# Substitutions in a nanobody directed at a 4'-phosphopantetheinyl transferase domain-containing protein

Target, from Lachnospiraceae (possibly a single domain): MHQISIYSFRMDGKKTKGAVLQQAVESYCRKNGCGNPEDSAWEVRKTDKGKPFFVNQPGRYLSVTDSGRTRMIALGDCPVGIDLQLPETRGGKNRTREEQCLVLAGRWFHPEESCWIAGAADFQTENGRCARKSLQQINSGTDIFSDVTGRFFQVWTGKEAYVKYTGSGIDRDFSRISVMDPAFPAVLSWFAVRAEDREGREKNALLCVCTGETAEIHMQRTWKT

Starting nanobody: QVQLVESGGGVVQTGDSLMLSCTVSGHVSSIQALGWFRQTPRKQREFVAAIRVADDSTIYGNSVKGRFTVSRDNAKNMVYLRMNSLKPEDTAVYFCAVPLVYPRGGEHVFIVLYWGQGTQVTVSS

The site comprised a largely helical surface spanning target Leu102 to Cys115, and a strand and loop from target Phe123 to Asn127. The nanobody initially reached both mainly through CDR3, its third binding loop. All structures and binding outcomes here came from computation, not experiment. Numbering is sequential along each chain, and residues belong to the binder unless marked "target".

## Tryptophan in place of Arg104, isoleucine in place of Val109

With these CDR3 substitutions, the binder was predicted to outperform the starting design. Arg104 had hydrogen-bonded to the backbone of target Gly106 and Phe109, whereas tryptophan lay against target His110, Pro111 and Ser175. Isoleucine kept valine's contacts with target Pro111 and Phe123. Greater nonpolar burial around that proline may have helped. Both substitutions were carried forward.

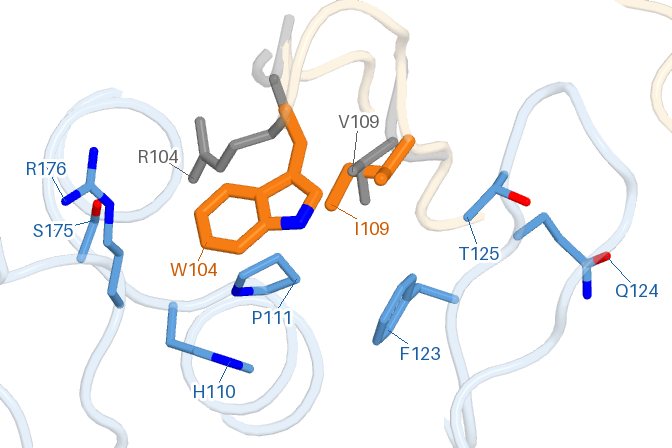
Trp104 and Ile109 near target Pro111 and Phe123, with old side chains gray, new ones orange and target residues blue. Dashes in these pictures mark polar contacts in a single prediction; the description keeps to bonds found in a majority of the models.

## Arginine in place of Ser30, tyrosine in place of Phe110

Against the target, this variant was predicted to perform worse than the best design so far. Position 30, in CDR1, remained peripheral. In CDR3, the tyrosine added a hydrogen bond to target Glu126, but His108 lost its backbone pairing with that residue, possibly an unfavorable exchange.

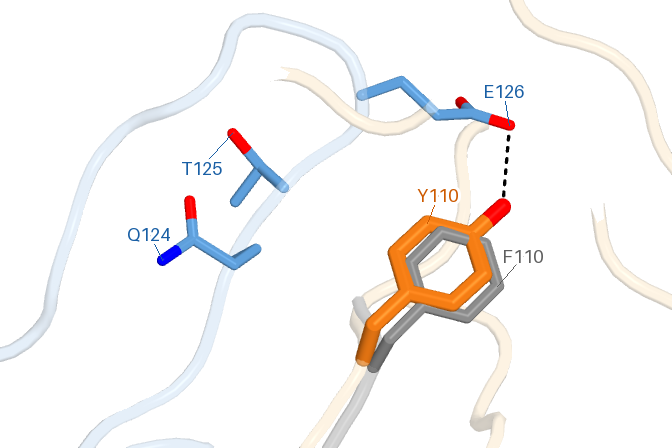
Tyrosine in place of Phe110, beside target Gln124, Thr125 and Glu126.

## Glutamate in place of Tyr102, serine in place of Ile109

Predicted engagement of the target waned sharply relative to the best design so far, and the variant could not be placed reliably. Tyr102 had hydrogen-bonded to the backbone of target Leu102, and Ile109 had covered target Pro111 and Phe123. Charged or small polar groups probably suited these nonpolar surfaces poorly.

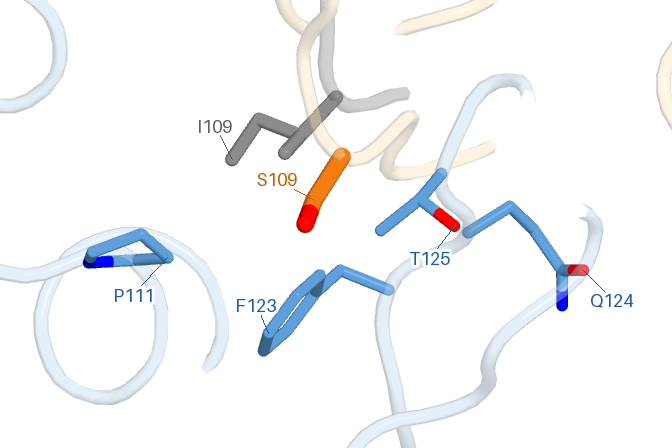
Serine in place of Ile109, laid onto the earlier pose near target Pro111 and Phe123.

## Tyrosine in place of Gln32, asparagine in place of His108

Computed binding by this variant far surpassed that of the best design so far. Tyr32, in CDR1, only grazed target Leu102, as glutamine had grazed target Val103. Nearby, however, Ser29 gained a hydrogen bond to target Glu99, and Ile31 met target Arg95. Asn108 still hydrogen-bonded to target Glu126, although the backbone pairing was lost. Closer seating of CDR1 may explain the gain, but neither substitution was tested alone. Both were kept.

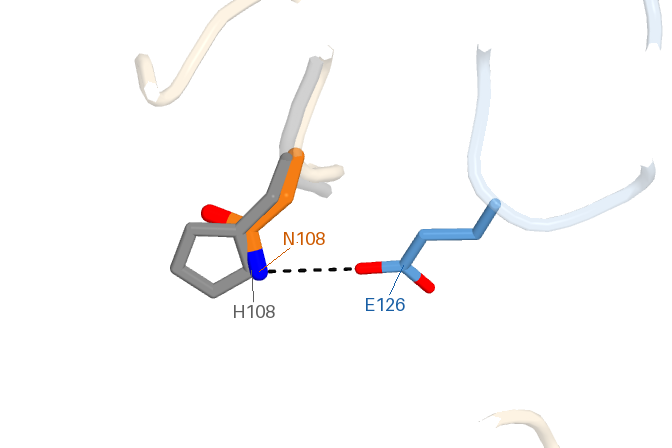
Asparagine in place of His108, beside target Glu126.

## Alanine in place of Tyr102, serine in place of Glu107, glutamine in place of Asn108

With these substitutions, the modelled binder appeared to fall far short of the best design so far, and no dependable complex emerged. Tyr102 had rested on target Gly106 and Ser114, Asn108 had bonded to target Glu126, and Glu107 had been marginal. Losing the ring, lengthening the amide or both could have unsettled CDR3.

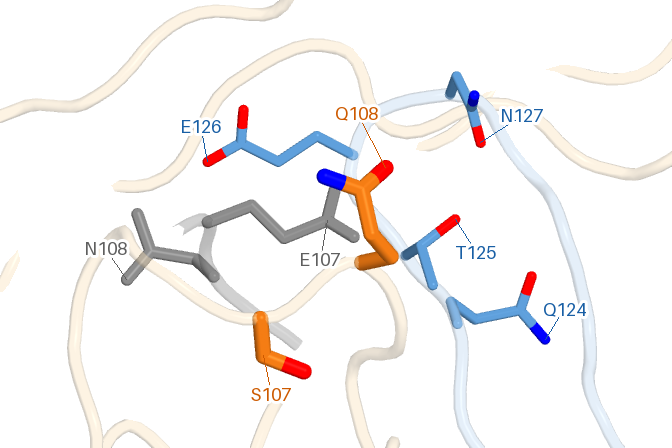
Ser107 and Gln108 substitutions laid onto the earlier pose, near target Thr125 and Glu126.

## Leucine in place of Pro99, tyrosine in place of Asn108, proline in place of Val112

With these CDR3 substitutions, the binder was predicted to outperform the best design so far. Tyr108 lay against target Glu126 without asparagine's hydrogen bonds. Position 99 stayed off the target, and position 112 remained marginal. Elsewhere, Leu113 reached target Ala118 and framework Arg45 gained a backbone hydrogen bond to target Gln124, while Phe47 left target Glu126. Because proline restricts the backbone, removing one and adding another may have reshaped the loop. All three were carried forward.

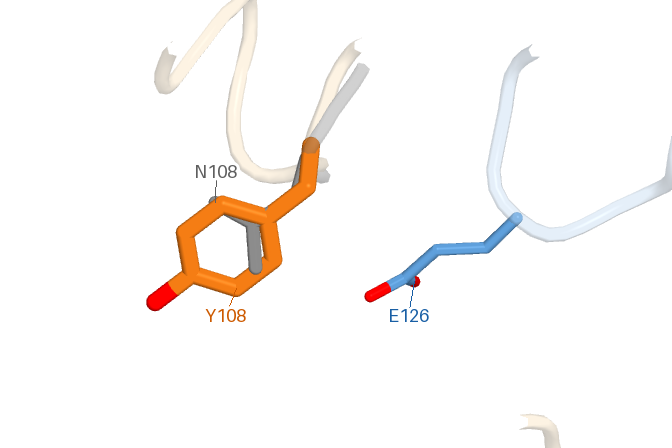
Tyrosine in place of Asn108, beside target Glu126.

## Serine in place of Arg52, aspartate in place of Ser57, asparagine in place of Tyr102

Against the target, predicted performance was on par with the best design so far, which was retained. Neither CDR2 position, 52 or 57, made lasting contact before or after. Asn102 still met target Gly106 but lost tyrosine's contacts with target Leu102 and Ser114. A new salt bridge from Glu107 to target Arg129, and backbone pairing of Tyr108 with target Glu126, may have compensated.

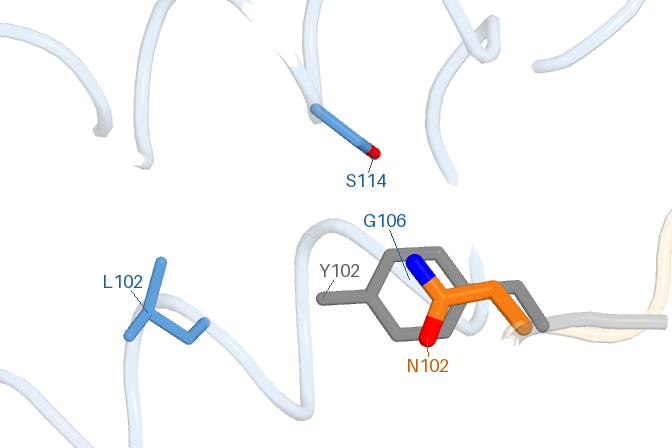
Asparagine in place of Tyr102, near target Leu102, Gly106 and Ser114.

## Serine in place of Arg52, glycine in place of Asp56

Modelled engagement stayed about level with the best design so far. This was consistent with both CDR2 positions lacking stable target contacts in either form. Neither substitution was kept.

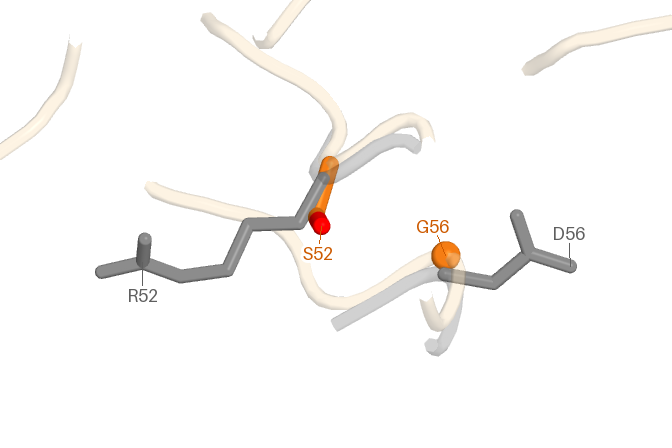
Ser52 and Gly56 substitutions, with no target residue close enough to draw.

## Glutamate in place of Trp104, leucine in place of Phe110, serine in place of Ile111

Predicted binding trailed far behind that of the best design so far, with no reliable bound arrangement. Trp104 had covered target Pro111, Phe110 had lain along target Gln124 to Glu126, and Ile111 had met target Ser114 and Cys115. The combined loss of hydrophobic surface was a likely cause.

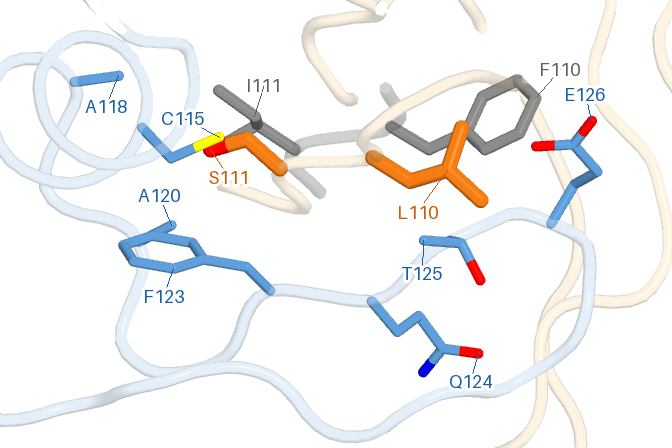
Leu110 and Ser111 substitutions, with target Cys115 and Phe123 to Glu126.

## Isoleucine in place of Val53, arginine in place of Pro103

With these substitutions, the modelled binder appeared to match the best design so far, and neither was adopted. Position 53 stayed off the target, while arginine, unlike proline, brushed target Gly106. Tyr108 gained backbone pairing with target Glu126, without evident benefit.

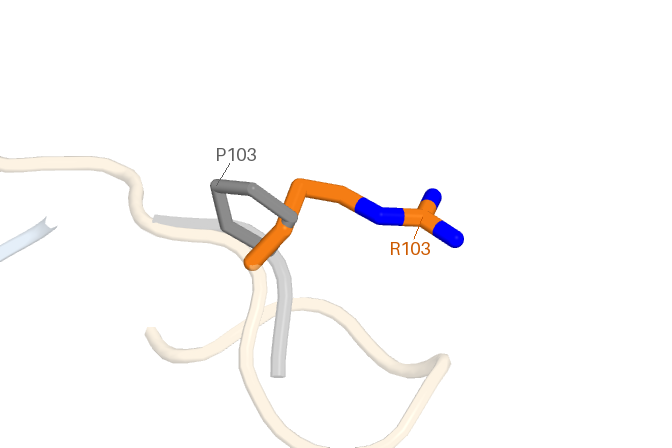
Arginine in place of Pro103, with no target residue near enough to draw.

## Serine in place of Arg52, arginine in place of Trp104

With this pair, the binder was predicted to underperform the best design so far. Arg104 recovered its hydrogen bonds to the backbone of target Gly106 and Phe109 but gave up target Pro111. Ser52 made no lasting contact and had appeared in neutral variants, suggesting that a ring against the proline was worth more than those bonds.

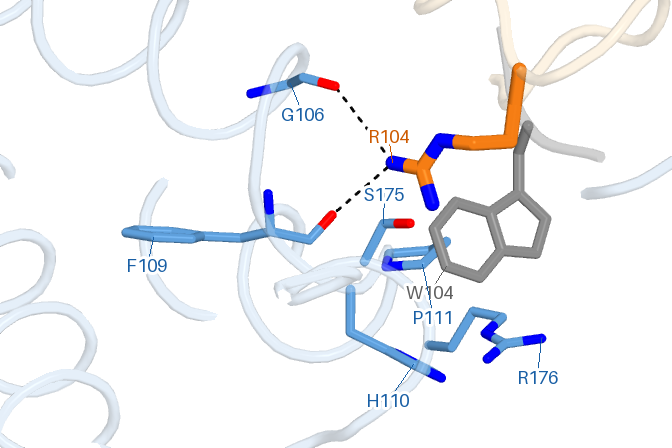
Arginine in place of Trp104, near target Gly106, Phe109 and Pro111.

## Methionine in place of Ile109, glutamine in place of Phe110

Against the target, this variant was predicted to perform far worse than the best design so far. Met109 still met target Pro111 and Phe123. Gln110 kept the backbone pairing with target Gln124 but lost the ring's packing along target Gln124 to Glu126. That loss, perhaps with methionine's flexibility, apparently outweighed a new contact between Trp104 and target Thr125.

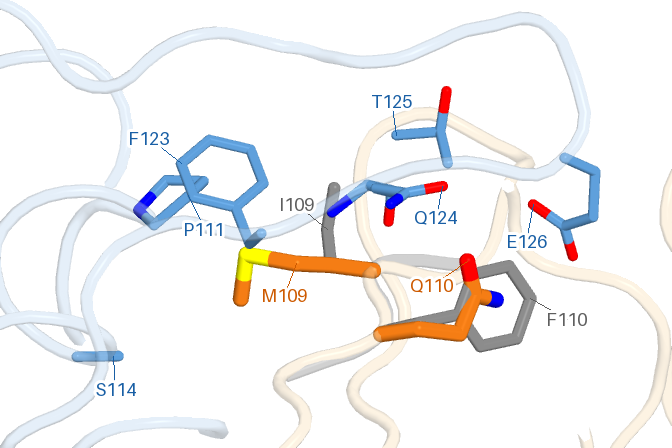
Met109 and Gln110 substitutions, near target Pro111 and Phe123 to Glu126.

## Tyrosine in place of Ile59, tryptophan in place of Leu100

Computed engagement waned relative to the best design so far. Position 59, in CDR2, lost a glancing contact with target Glu126. In CDR3, tryptophan extended beyond leucine's partner, target Leu102, to target Gly106, Ser114 and Ala118. However, Tyr102 lost its hydrogen bond and its contact with target Ser114, and Leu113 left target Ala118. The larger ring may have crowded out its neighbors.

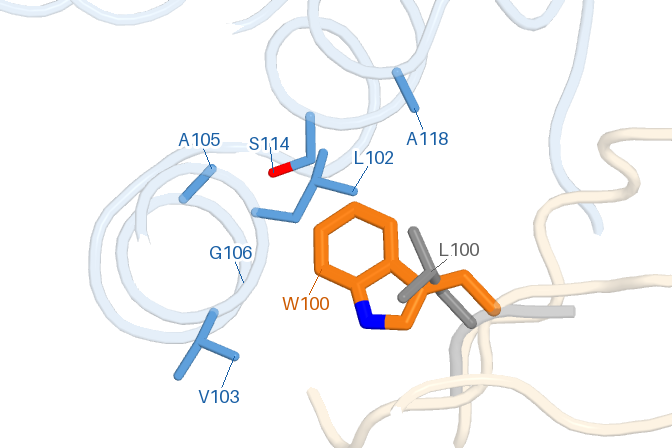
Tryptophan in place of Leu100, near target Leu102, Gly106, Ser114 and Ala118.

## Threonine in place of Tyr102, asparagine in place of Glu107

Predicted binding trailed that of the best design so far. Asn107 removed a negative charge close to target Glu126, but Thr102 kept only the contact with target Gly106. Asn102 had lost the same contacts in a neutral variant, so the difference may have been that no compensating bonds formed here.

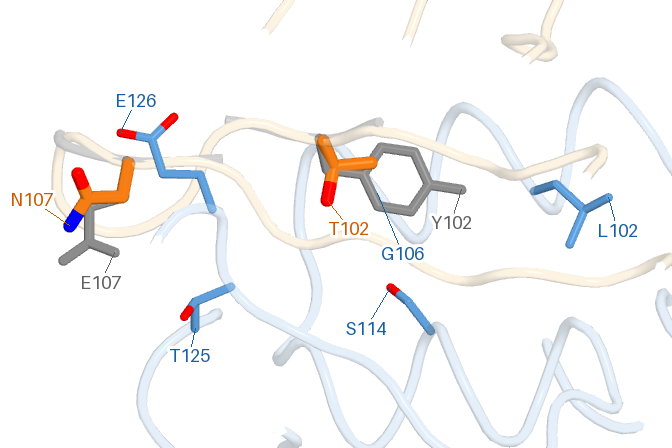
Thr102 and Asn107 substitutions, near target Gly106 and Glu126.

## Phenylalanine in place of Tyr108, alanine in place of Phe110, serine in place of Ile111

With these substitutions, the modelled binder appeared to underperform the best design so far by a wide margin. Phe108 added contact with target Thr125, and framework Asn62 paired with the backbone of target Glu126. However, Ala110 retained only its backbone bond to target Gln124, and Ser111 lost isoleucine's close fit against target Ser114 and Cys115. The smaller side chains probably left too little surface buried.

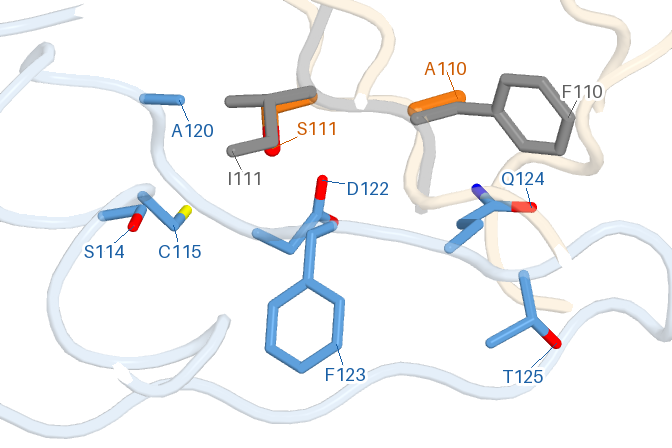
Ala110 and Ser111 substitutions, near target Ser114, Cys115 and Gln124.

## The final design and what the target wants

The best design overall carried Tyr32, Leu99, Trp104, Tyr108, Ile109 and Pro112. It was predicted to bind far better than the starting nanobody, with a confidently modelled interface.

Final sequence: QVQLVESGGGVVQTGDSLMLSCTVSGHVSSIYALGWFRQTPRKQREFVAAIRVADDSTIYGNSVKGRFTVSRDNAKNMVYLRMNSLKPEDTAVYFCAVLLVYPWGGEYIFIPLYWGQGTQVTVSS

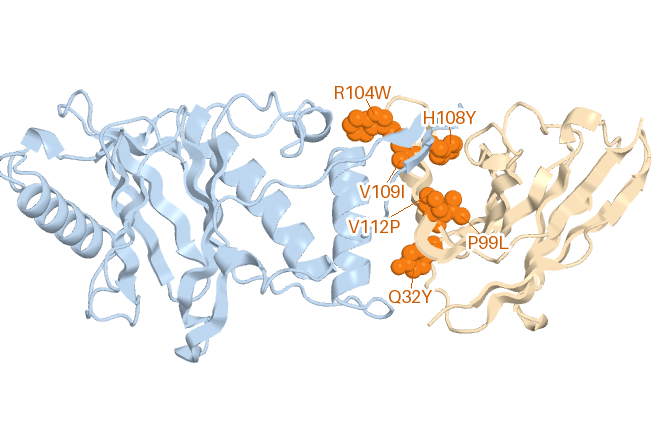
The final complex, with the target pale blue, the binder pale orange and substituted side chains as orange spheres.

The predictions favored a hydrophobic CDR3 face: tryptophan at 104 against target Pro111, a branched nonpolar residue at 109 against target Pro111 and Phe123, phenylalanine at 110 along target Gln124 to Glu126, and isoleucine at 111 over target Ser114 and Cys115. Support came from backbone bonds to target Gln124 and from CDR1 residues Ser29 and Ile31 near target Glu99. Tyrosine suited 102, although one variant tolerated asparagine, and improved designs carried either asparagine or tyrosine at 108.

The predictions disfavored variants with smaller or more polar side chains at 109 to 111, charge at 104, or tryptophan at 100, and CDR2 changes brought no evident gain. Because substitutions were always combined, these preferences for individual positions remain inferences.